# Side-chain replacements in a minibinder against a phage tail protein

The target was a phage tail protein from Hyphomicrobiales, possibly a single domain of it. Its site combined strands bearing nonpolar residues and histidines, a helical patch, and loops rich in charged side chains.

Target sequence: MTSENDNRACLESCLQVLVGLPLSIARNAVDMKIFHFGAIRPHPSGKGTVGAYALHLQCPWRLVAKNMVVTGTLDRFVKPAEGGEIDDDDPRTGNLQLIKIASLLKGYDEATNSFVNATEQLVVISVNADNYGGADLLLSGDYRLQIFPDGSLEESWRLVELQGRHVVIEGGHVRIDE

Starting minibinder, 76 residues: MKEITVAGKKVRKVQIERYRVLVDVNPRKSAKIVLFDVREGLILEVYRVRDEDVLEFNDEYIIFRYKGEIYRINYG

This is the structural model for those sequences.
């Protein structure tokens, strides 16, 4: 018997590891969005910095607050207000998505691994999932990160534990890779 | 191989085992090739080249010119 009807419970259980962690790093790899959670630290390989957990999003997502869309997948294609050229990797002149996310994370101080302004923190408060691999992360400040797997075959997103297990959402199903 | 077209740019990604190669080609401008280690969650390399410097891209490998040298990344 498969547990496909239990996707929500399984995914919500897996996502509990994020509760209490700050959203500390955001990156792009072309059209894949990478959000890291937890204290920023060097990767054990010596290359780059990471949090304890990450989300690799290859499907639509959005960040909302107070009944407004703050940003999301499609803002990657929106020219900055200053009329610059779209650049998927430049947080100063790149695109609306990068500018908005960089602004939200600007207050995270790597030296103390905390947000300098207690009222502008982005810490995971709670998590919810649906039966189709979707997820909704409530963050402090009434922000919500919402993830929308929209394909029936391919990987949409994954939860990554640093040097640990991966929880993969593929074709709307949850698979755990140890 | 999955191919994603985004805002008029041709975006391709290939995942074989541990790695993803993500390619964004902006015609008549530039191309970006990202080698991503899925297992470690790391961006290993970012190559920014001209679109014509991507010489071949298929399900098995990518060949591109970077800073006067020819690179080949095999997916398996």
């Amino acid at each position: 018997m498969t547990s496909e009807n239990d996707n929500r419970a399984c995914l919500e259980s897996c996502l509990q590891v994020l509760v209490g962690l700050p959203l500390s790093i955001a990156r792009n790899a072309v059209d894949m969005k990478i959000f890291h959670f937890g204290a920023i630290r060097p990767h054990p390989s010596g290359k780059g910095t990471v949090g304890a957990y990450a989300l690799h999003l290859q499907c639509p997502w959005r960040l909302v607050a107070k009944n407004m869309v703050v940003t999301g997948t499609l803002d990657r294609f929106v020219k900055p207000a200053e009329g610059g050229e779209i650049d998927d990797d430049d947080p100063r002149t790149g695109n609306l998505q990068l500018i908005k996310i960089a602004s939200l994370l600007k207050g995270y101080d790597e030296a103390t691994n905390s947000f300098v302004n207690a009222t502008e923190q982005l810490v995971v408060i709670s998590v919810n999932a649906d039966n189709y691999g979707g997820a909704d992360l409530l963050l402090s400040g009434d922000y919500r990160l919402q993830i929308f797997p929209d394909g029936s075959l391919e990987e949409s997103w994954r939860l990554v534990e640093l040097q640990g297990r991966h929880v993969v959402i593929e074709g709307g199903h949850v698979r755990i890779d140890e | 191989m999955k191919e994603i077209t985004v805002a008029g740019k041709k975006v391709r990604k290939v995942q074989i085992e541990r790695y993803r190669v993500l390619v964004d080609v902006n015609p008549r401008k530039s191309a970006k090739i990202v080698l991503f280690d899925v297992r470690e969650g790391l961006i290993l390399e970012v190559y920014r080249v001209r679109d014509e410097d991507v010489l071949e891209f298929n399900d098995e490998y990518i060949i591109f010119r970077y800073k006067g040298e020819i690179y080949r990344i095999n997916y398996g």

No binding measurements were used here; every structure and outcome was computed.

## The central strands and their charged borders

The first candidate changed binder arginine 20 to isoleucine and aspartate 24 to tryptophan. Predicted target engagement improved relative to the start. Arg20 had paired with target Glu155 but lay near the like-charged Arg158, whereas Ile20 simply rested against target Met32. Trp24 traded a salt bridge to target Arg76 for packing against Arg76 and Phe77, and binder Gln15 gained hydrogen bonds to target Gln58 and Glu155. Both replacements entered the running best, though neither could be credited alone.

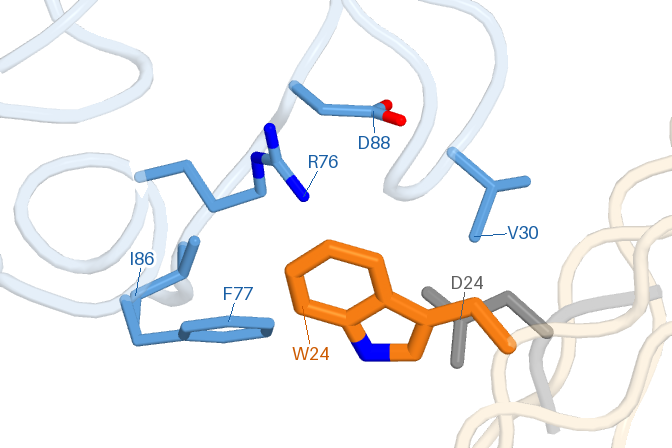
Aspartate 24 to tryptophan, with the old side chain gray, the new one orange, and target Val30, Arg76, Phe77, Ile86 and Asp88 blue. Throughout, dashed lines are the polar contacts of just the one model drawn; some don't hold up in repeat predictions, and the text doesn't count them.

Next, phenylalanine 36 to aspartate was paired with arginine 48 to glutamate. The prediction was strongly unfavorable, and no reliable complex emerged. Phe36 had lain against target Met32, Ile34 and His56, while Arg48 had formed a salt bridge with target Asp89. Charge on a largely nonpolar patch, repulsion between acids, or both could have been responsible.

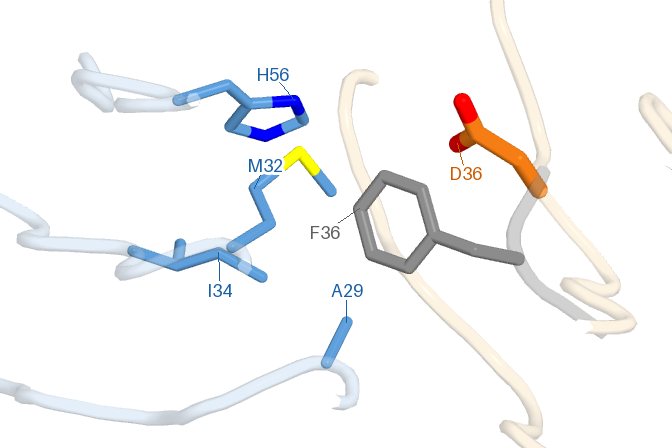
Phenylalanine 36 to aspartate, beside target Ala29, Met32, Ile34 and His56.

After lysine 32 to glutamate, the modelled interface was plausibly as stable as before. Salt bridges to target Asp88 and Asp89 disappeared, leaving Glu32 with only glancing contacts. Those bridges may have been worth little, or new packing by binder Trp24 and Ser30 may have compensated. The replacement was not kept.

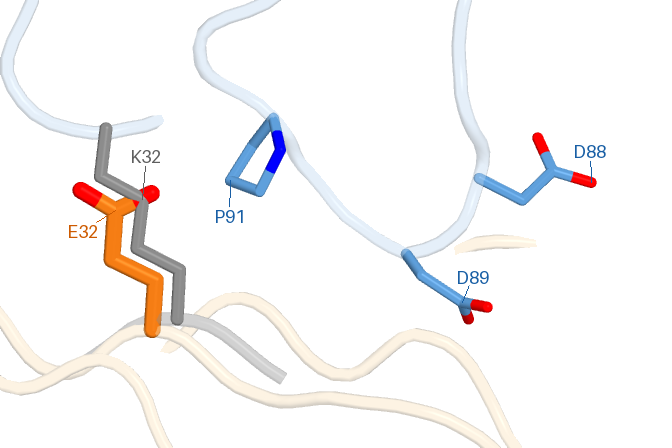
Lysine 32 to glutamate, beside target Asp88, Asp89 and Pro91.

In the candidate combining lysine 2 to leucine with phenylalanine 36 to aspartate, predicted recognition of the target was far poorer. The binder could not be placed with confidence. Leucine could not keep Lys2's salt bridge to target Glu154, but suspicion fell mainly on Asp36, which was shared with the earlier unfavorable pair.

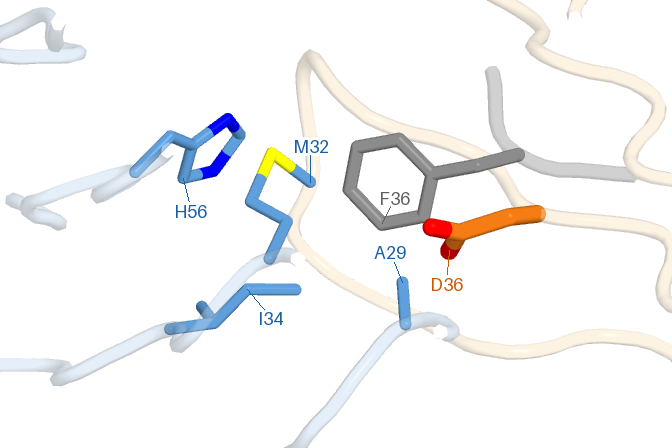
Phenylalanine 36 to aspartate, with target Ala29, Met32, Ile34 and His56 around it.

When phenylalanine 36 to arginine was introduced alone, the complex was predicted to be far weaker, again with no dependable arrangement. This isolated the position. Since candidates with either charge there fared badly, the patch formed by target Met32, Ile34 and His56 probably needed a nonpolar partner such as the phenyl ring.

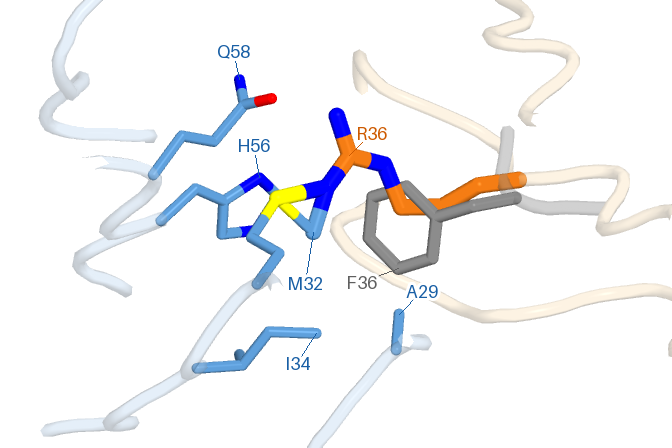
Phenylalanine 36 to arginine, among target Ala29, Met32, Ile34, His56 and Gln58.

## Around the binder loop facing target Arg158, His166 and His43

Glutamine 15 to asparagine came together with arginine 39 to threonine. Predicted engagement was greatly reduced relative to the running best, with no trustworthy binding geometry. Gln15 had hydrogen-bonded to target Gln58 and Glu155, and Arg39 to the backbone of target Gly164. Both new side chains were shorter and may have fallen out of reach, but their effects could not be separated.

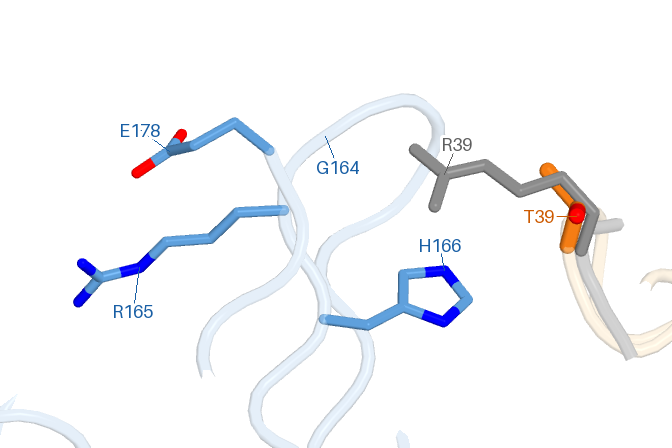
Arginine 39 to threonine, near target Gly164, Arg165, His166 and Glu178.

Lysine 32 to arginine with valine 38 to tyrosine was computed to be highly unfavorable, and the binder's placement became uncertain. Arginine preserved the positive charge facing target Asp88 and Asp89. Tyrosine put a large ring where a small loop residue had met target Arg158, making crowding the likelier, though unproven, cause.

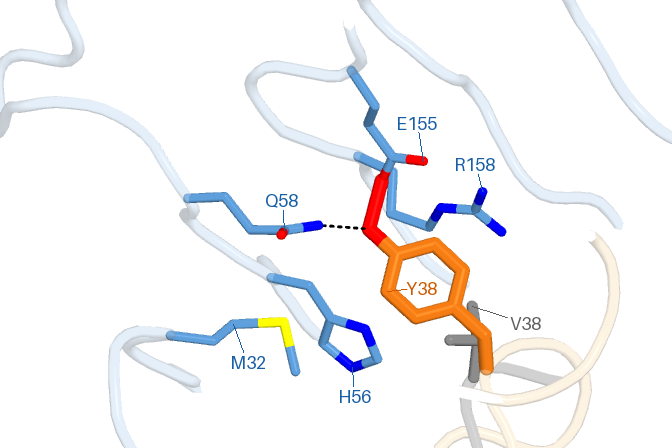
Valine 38 to tyrosine, near target Met32, His56, Gln58, Glu155 and Arg158.

With arginine 39 to leucine, the modelled interface was plausibly less stable. Leucine had no side-chain donor for the backbone of target Gly164 and only grazed His166, against which arginine had packed. Binder Trp24 also lost contact with target Phe77. A long, polar side chain seemed better suited to this loop position.

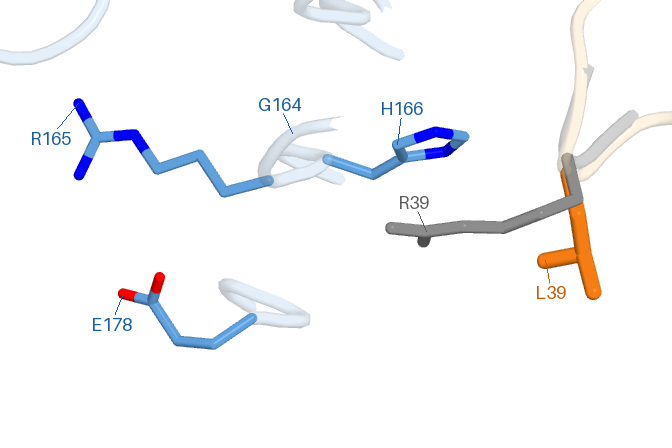
Arginine 39 to leucine, near target Gly164, Arg165, His166 and Glu178.

In the candidate carrying alanine 7 to glycine and glutamate 40 to asparagine, predicted recognition was essentially unchanged. Binder residue 7 merely brushed target Phe77 in either form. Asn40 lost a side-chain hydrogen bond to target His43 but retained the packing and backbone hydrogen bond, suggesting that the acid was dispensable. Neither replacement was carried forward.

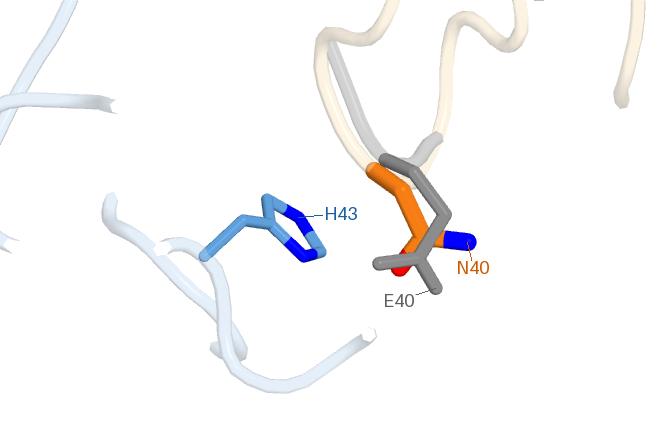
Glutamate 40 to asparagine, beside target His43.

Changing leucine 42 to lysine gave a weaker predicted complex. Leu42, on the strand following the loop, had leaned on target His43 and Lys47. Lysine kept the His43 contact and added a hydrogen bond to target Ser45, but no longer touched Lys47. The new bond apparently did not repay the lost packing, and like charges may have kept the lysines apart.

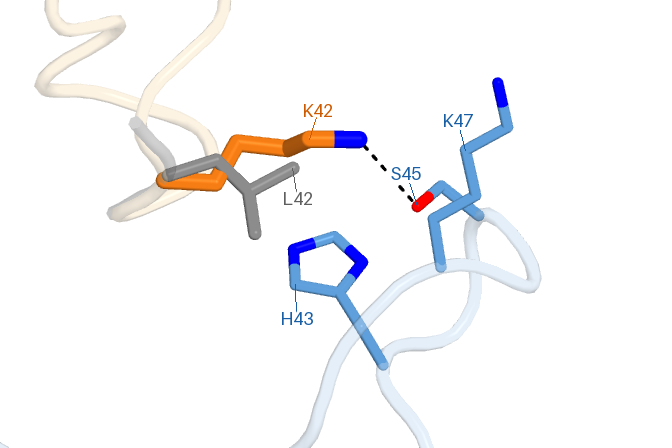
Leucine 42 to lysine, beside target His43, Ser45 and Lys47.

Valine 38 to tryptophan sharply reduced predicted engagement relative to the running best. Valine's fit against target Arg158 gave way to a complex that could not be modelled reliably. As a lone replacement, it strengthened the inference from tyrosine that this position had little room for a bulky ring.

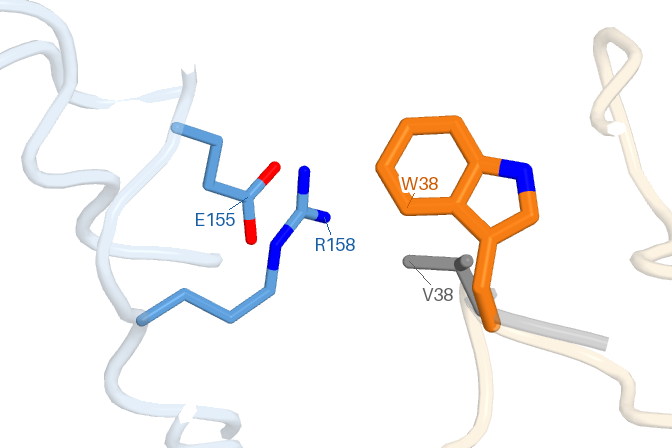
Valine 38 to tryptophan, beside target Glu155 and Arg158.

## The polar patch at target Gln58 and Glu155

Glutamine 15 to phenylalanine, on the binder's second strand, was predicted to be unfavorable. The hydrogen bonds to target Gln58 and Glu155 vanished, and the ring only skimmed Glu155 and Arg158. This polar surface appeared to offer an aromatic group little in return.

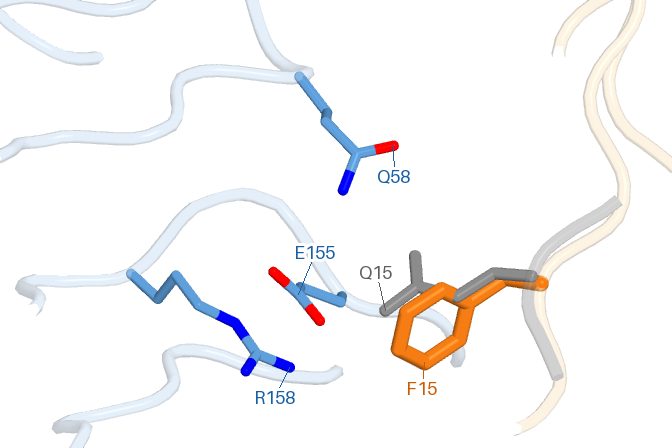
Glutamine 15 to phenylalanine, facing target Gln58, Glu155 and Arg158.

After glutamine 15 to arginine, the computed interface was plausibly less stable. Arginine formed a salt bridge with target Glu155, but gave up the bond to Gln58 and approached the positive Arg158. Binder Ile20 also lost its packing against target Met32. A neutral amide, able both to donate and to accept hydrogen bonds, seemed the better match for these mixed charges.

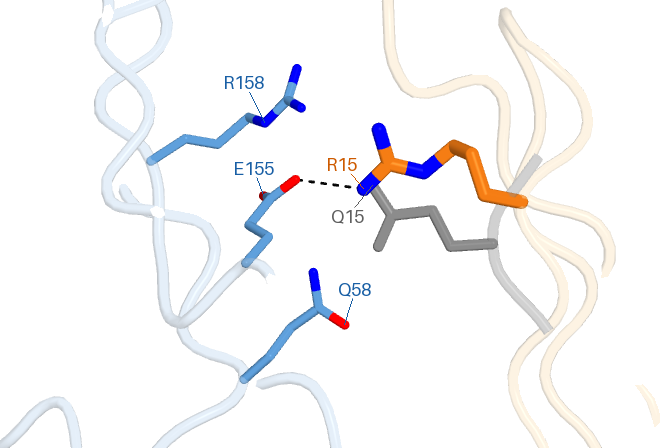
Glutamine 15 to arginine, facing target Gln58, Glu155 and Arg158.

## From the target's strand histidines to Val30 and the helical patch

In the candidate with lysine 9 to arginine and glycine 41 to serine, predicted recognition was better. Lys9 had scarcely reached target Ile86, whereas Arg9 lay against target Phe77, an aromatic partner suited to its flat, charged head. Gly41 had hardly met target His56, but serine, with its small hydroxyl-bearing side chain, hydrogen-bonded to both His36 and His56. Neighboring contacts also shifted, with binder Leu42 reaching target Val50 and binder Arg39 leaving target His166. The pair joined the running best, their separate contributions unresolved.

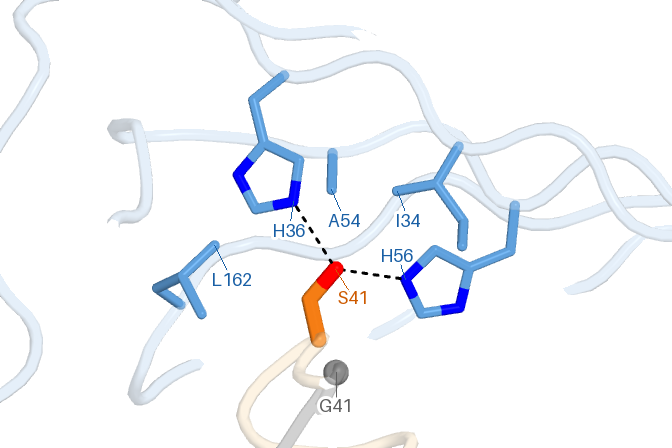
Glycine 41 to serine, among target Ile34, His36, Ala54, His56 and Leu162.

When valine 34 to tryptophan was introduced, the predicted strength of the complex was little different. The ring kept valine's contact with target Val30 and extended to Ala29 and Asp88. However, binder Val11, Arg39 and Ile43 each gave up an interaction, which may have cancelled the gain. Valine stayed.

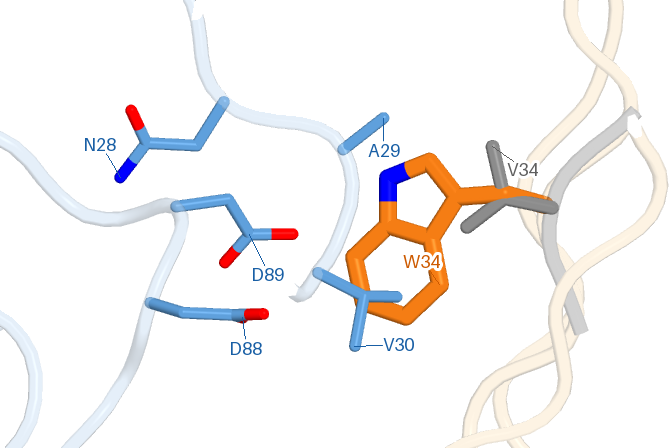
Valine 34 to tryptophan, near target Asn28, Ala29, Val30, Asp88 and Asp89.

Valine 11 to isoleucine improved predicted engagement relative to the running best and was retained. Both side chains sat against target Val30 and Asp31, so the local contacts did not explain the gain. The extra carbon may have filled space better while preserving the branched shape that suits a strand. Elsewhere, binder Leu44 gained a backbone hydrogen bond to target Lys47.

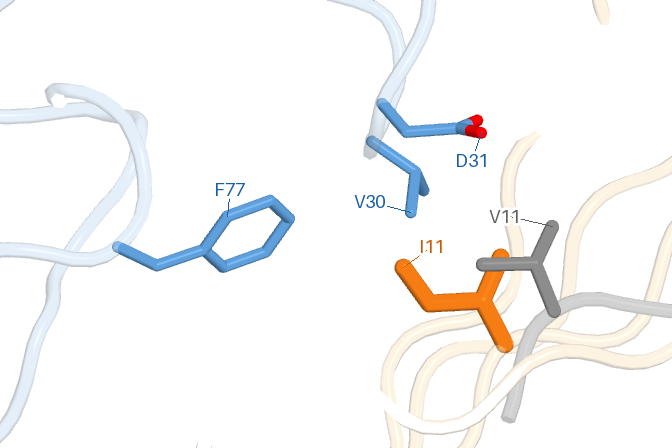
Valine 11 to isoleucine, beside target Val30, Asp31 and Phe77.

Tryptophan 24 to glutamate was computed to be favorable and was kept. Trp24 had by then been resting on target Val30, Arg76 and Asp88. Glutamate held the Val30 contact and formed a salt bridge with Arg76, as the original aspartate had. Charge pairing seemed more useful here than bulk, which hinted that Ile20 had driven the first candidate's gain. Glutamate's longer reach might also have mattered, but the two acids were never compared directly.

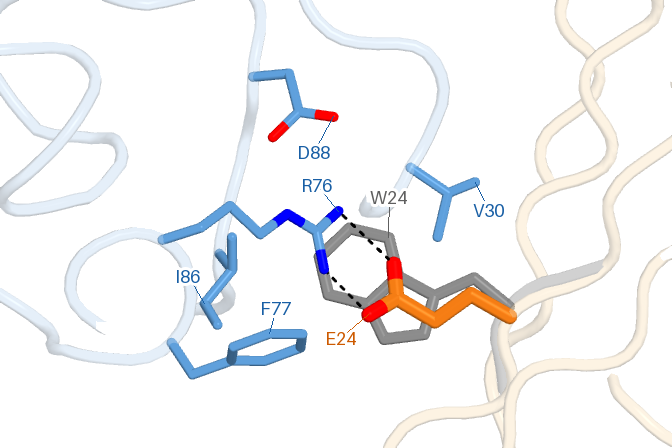
Tryptophan 24 to glutamate, among target Val30, Arg76, Phe77, Ile86 and Asp88.

## The interface as a whole

The best design overall carried Arg9, Ile11, Ile20, Glu24 and Ser41 in place of the starting residues. It ranked far above the start, and its interface was predicted with confidence.

Final sequence: MKEITVAGRKIRKVQIERYIVLVEVNPRKSAKIVLFDVRESLILEVYRVRDEDVLEFNDEYIIFRYKGEIYRINYG

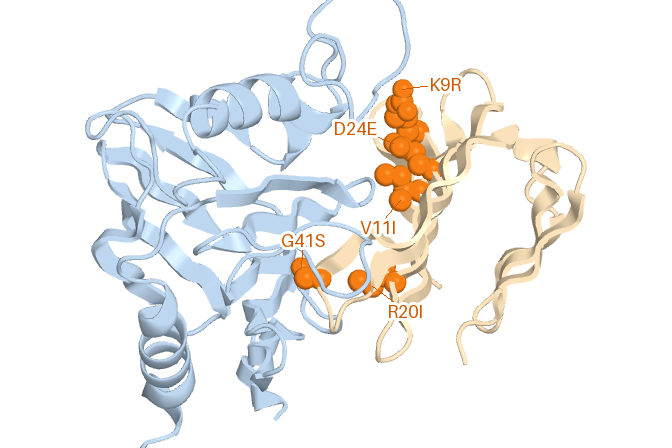
The final complex, with the target pale blue, the binder pale orange, and side chains that differ from the start shown as orange spheres.

The predictions favored a nonpolar center, with binder Phe36 against target Ala29, Met32, Ile34 and His56. Around it, binder Ile11, Ile20, Leu22 and Val34 covered the target stretch from Ala29 to Met32. A compact valine suited binder position 38, and leucine suited position 42.

At the edges, they favored polar groups matched to particular partners: binder Gln15 for target Gln58 and Glu155, binder Arg39 for the target Gly164 backbone, and binder Glu24 for target Arg76. Binder Arg9 and Ser41 were favored as a pair, meeting target Phe77 and the strand histidines respectively. Binder positions 7, 32, 34 and 40 each tolerated a replacement without benefit.

The predictions weighed most heavily against a charge at binder position 36 and a large ring at 38, and against shortening Gln15 and Arg39 together. They also disfavored phenylalanine or arginine at 15, leucine at 39 and lysine at 42, even where the replacement brought a salt bridge or hydrogen bond of its own.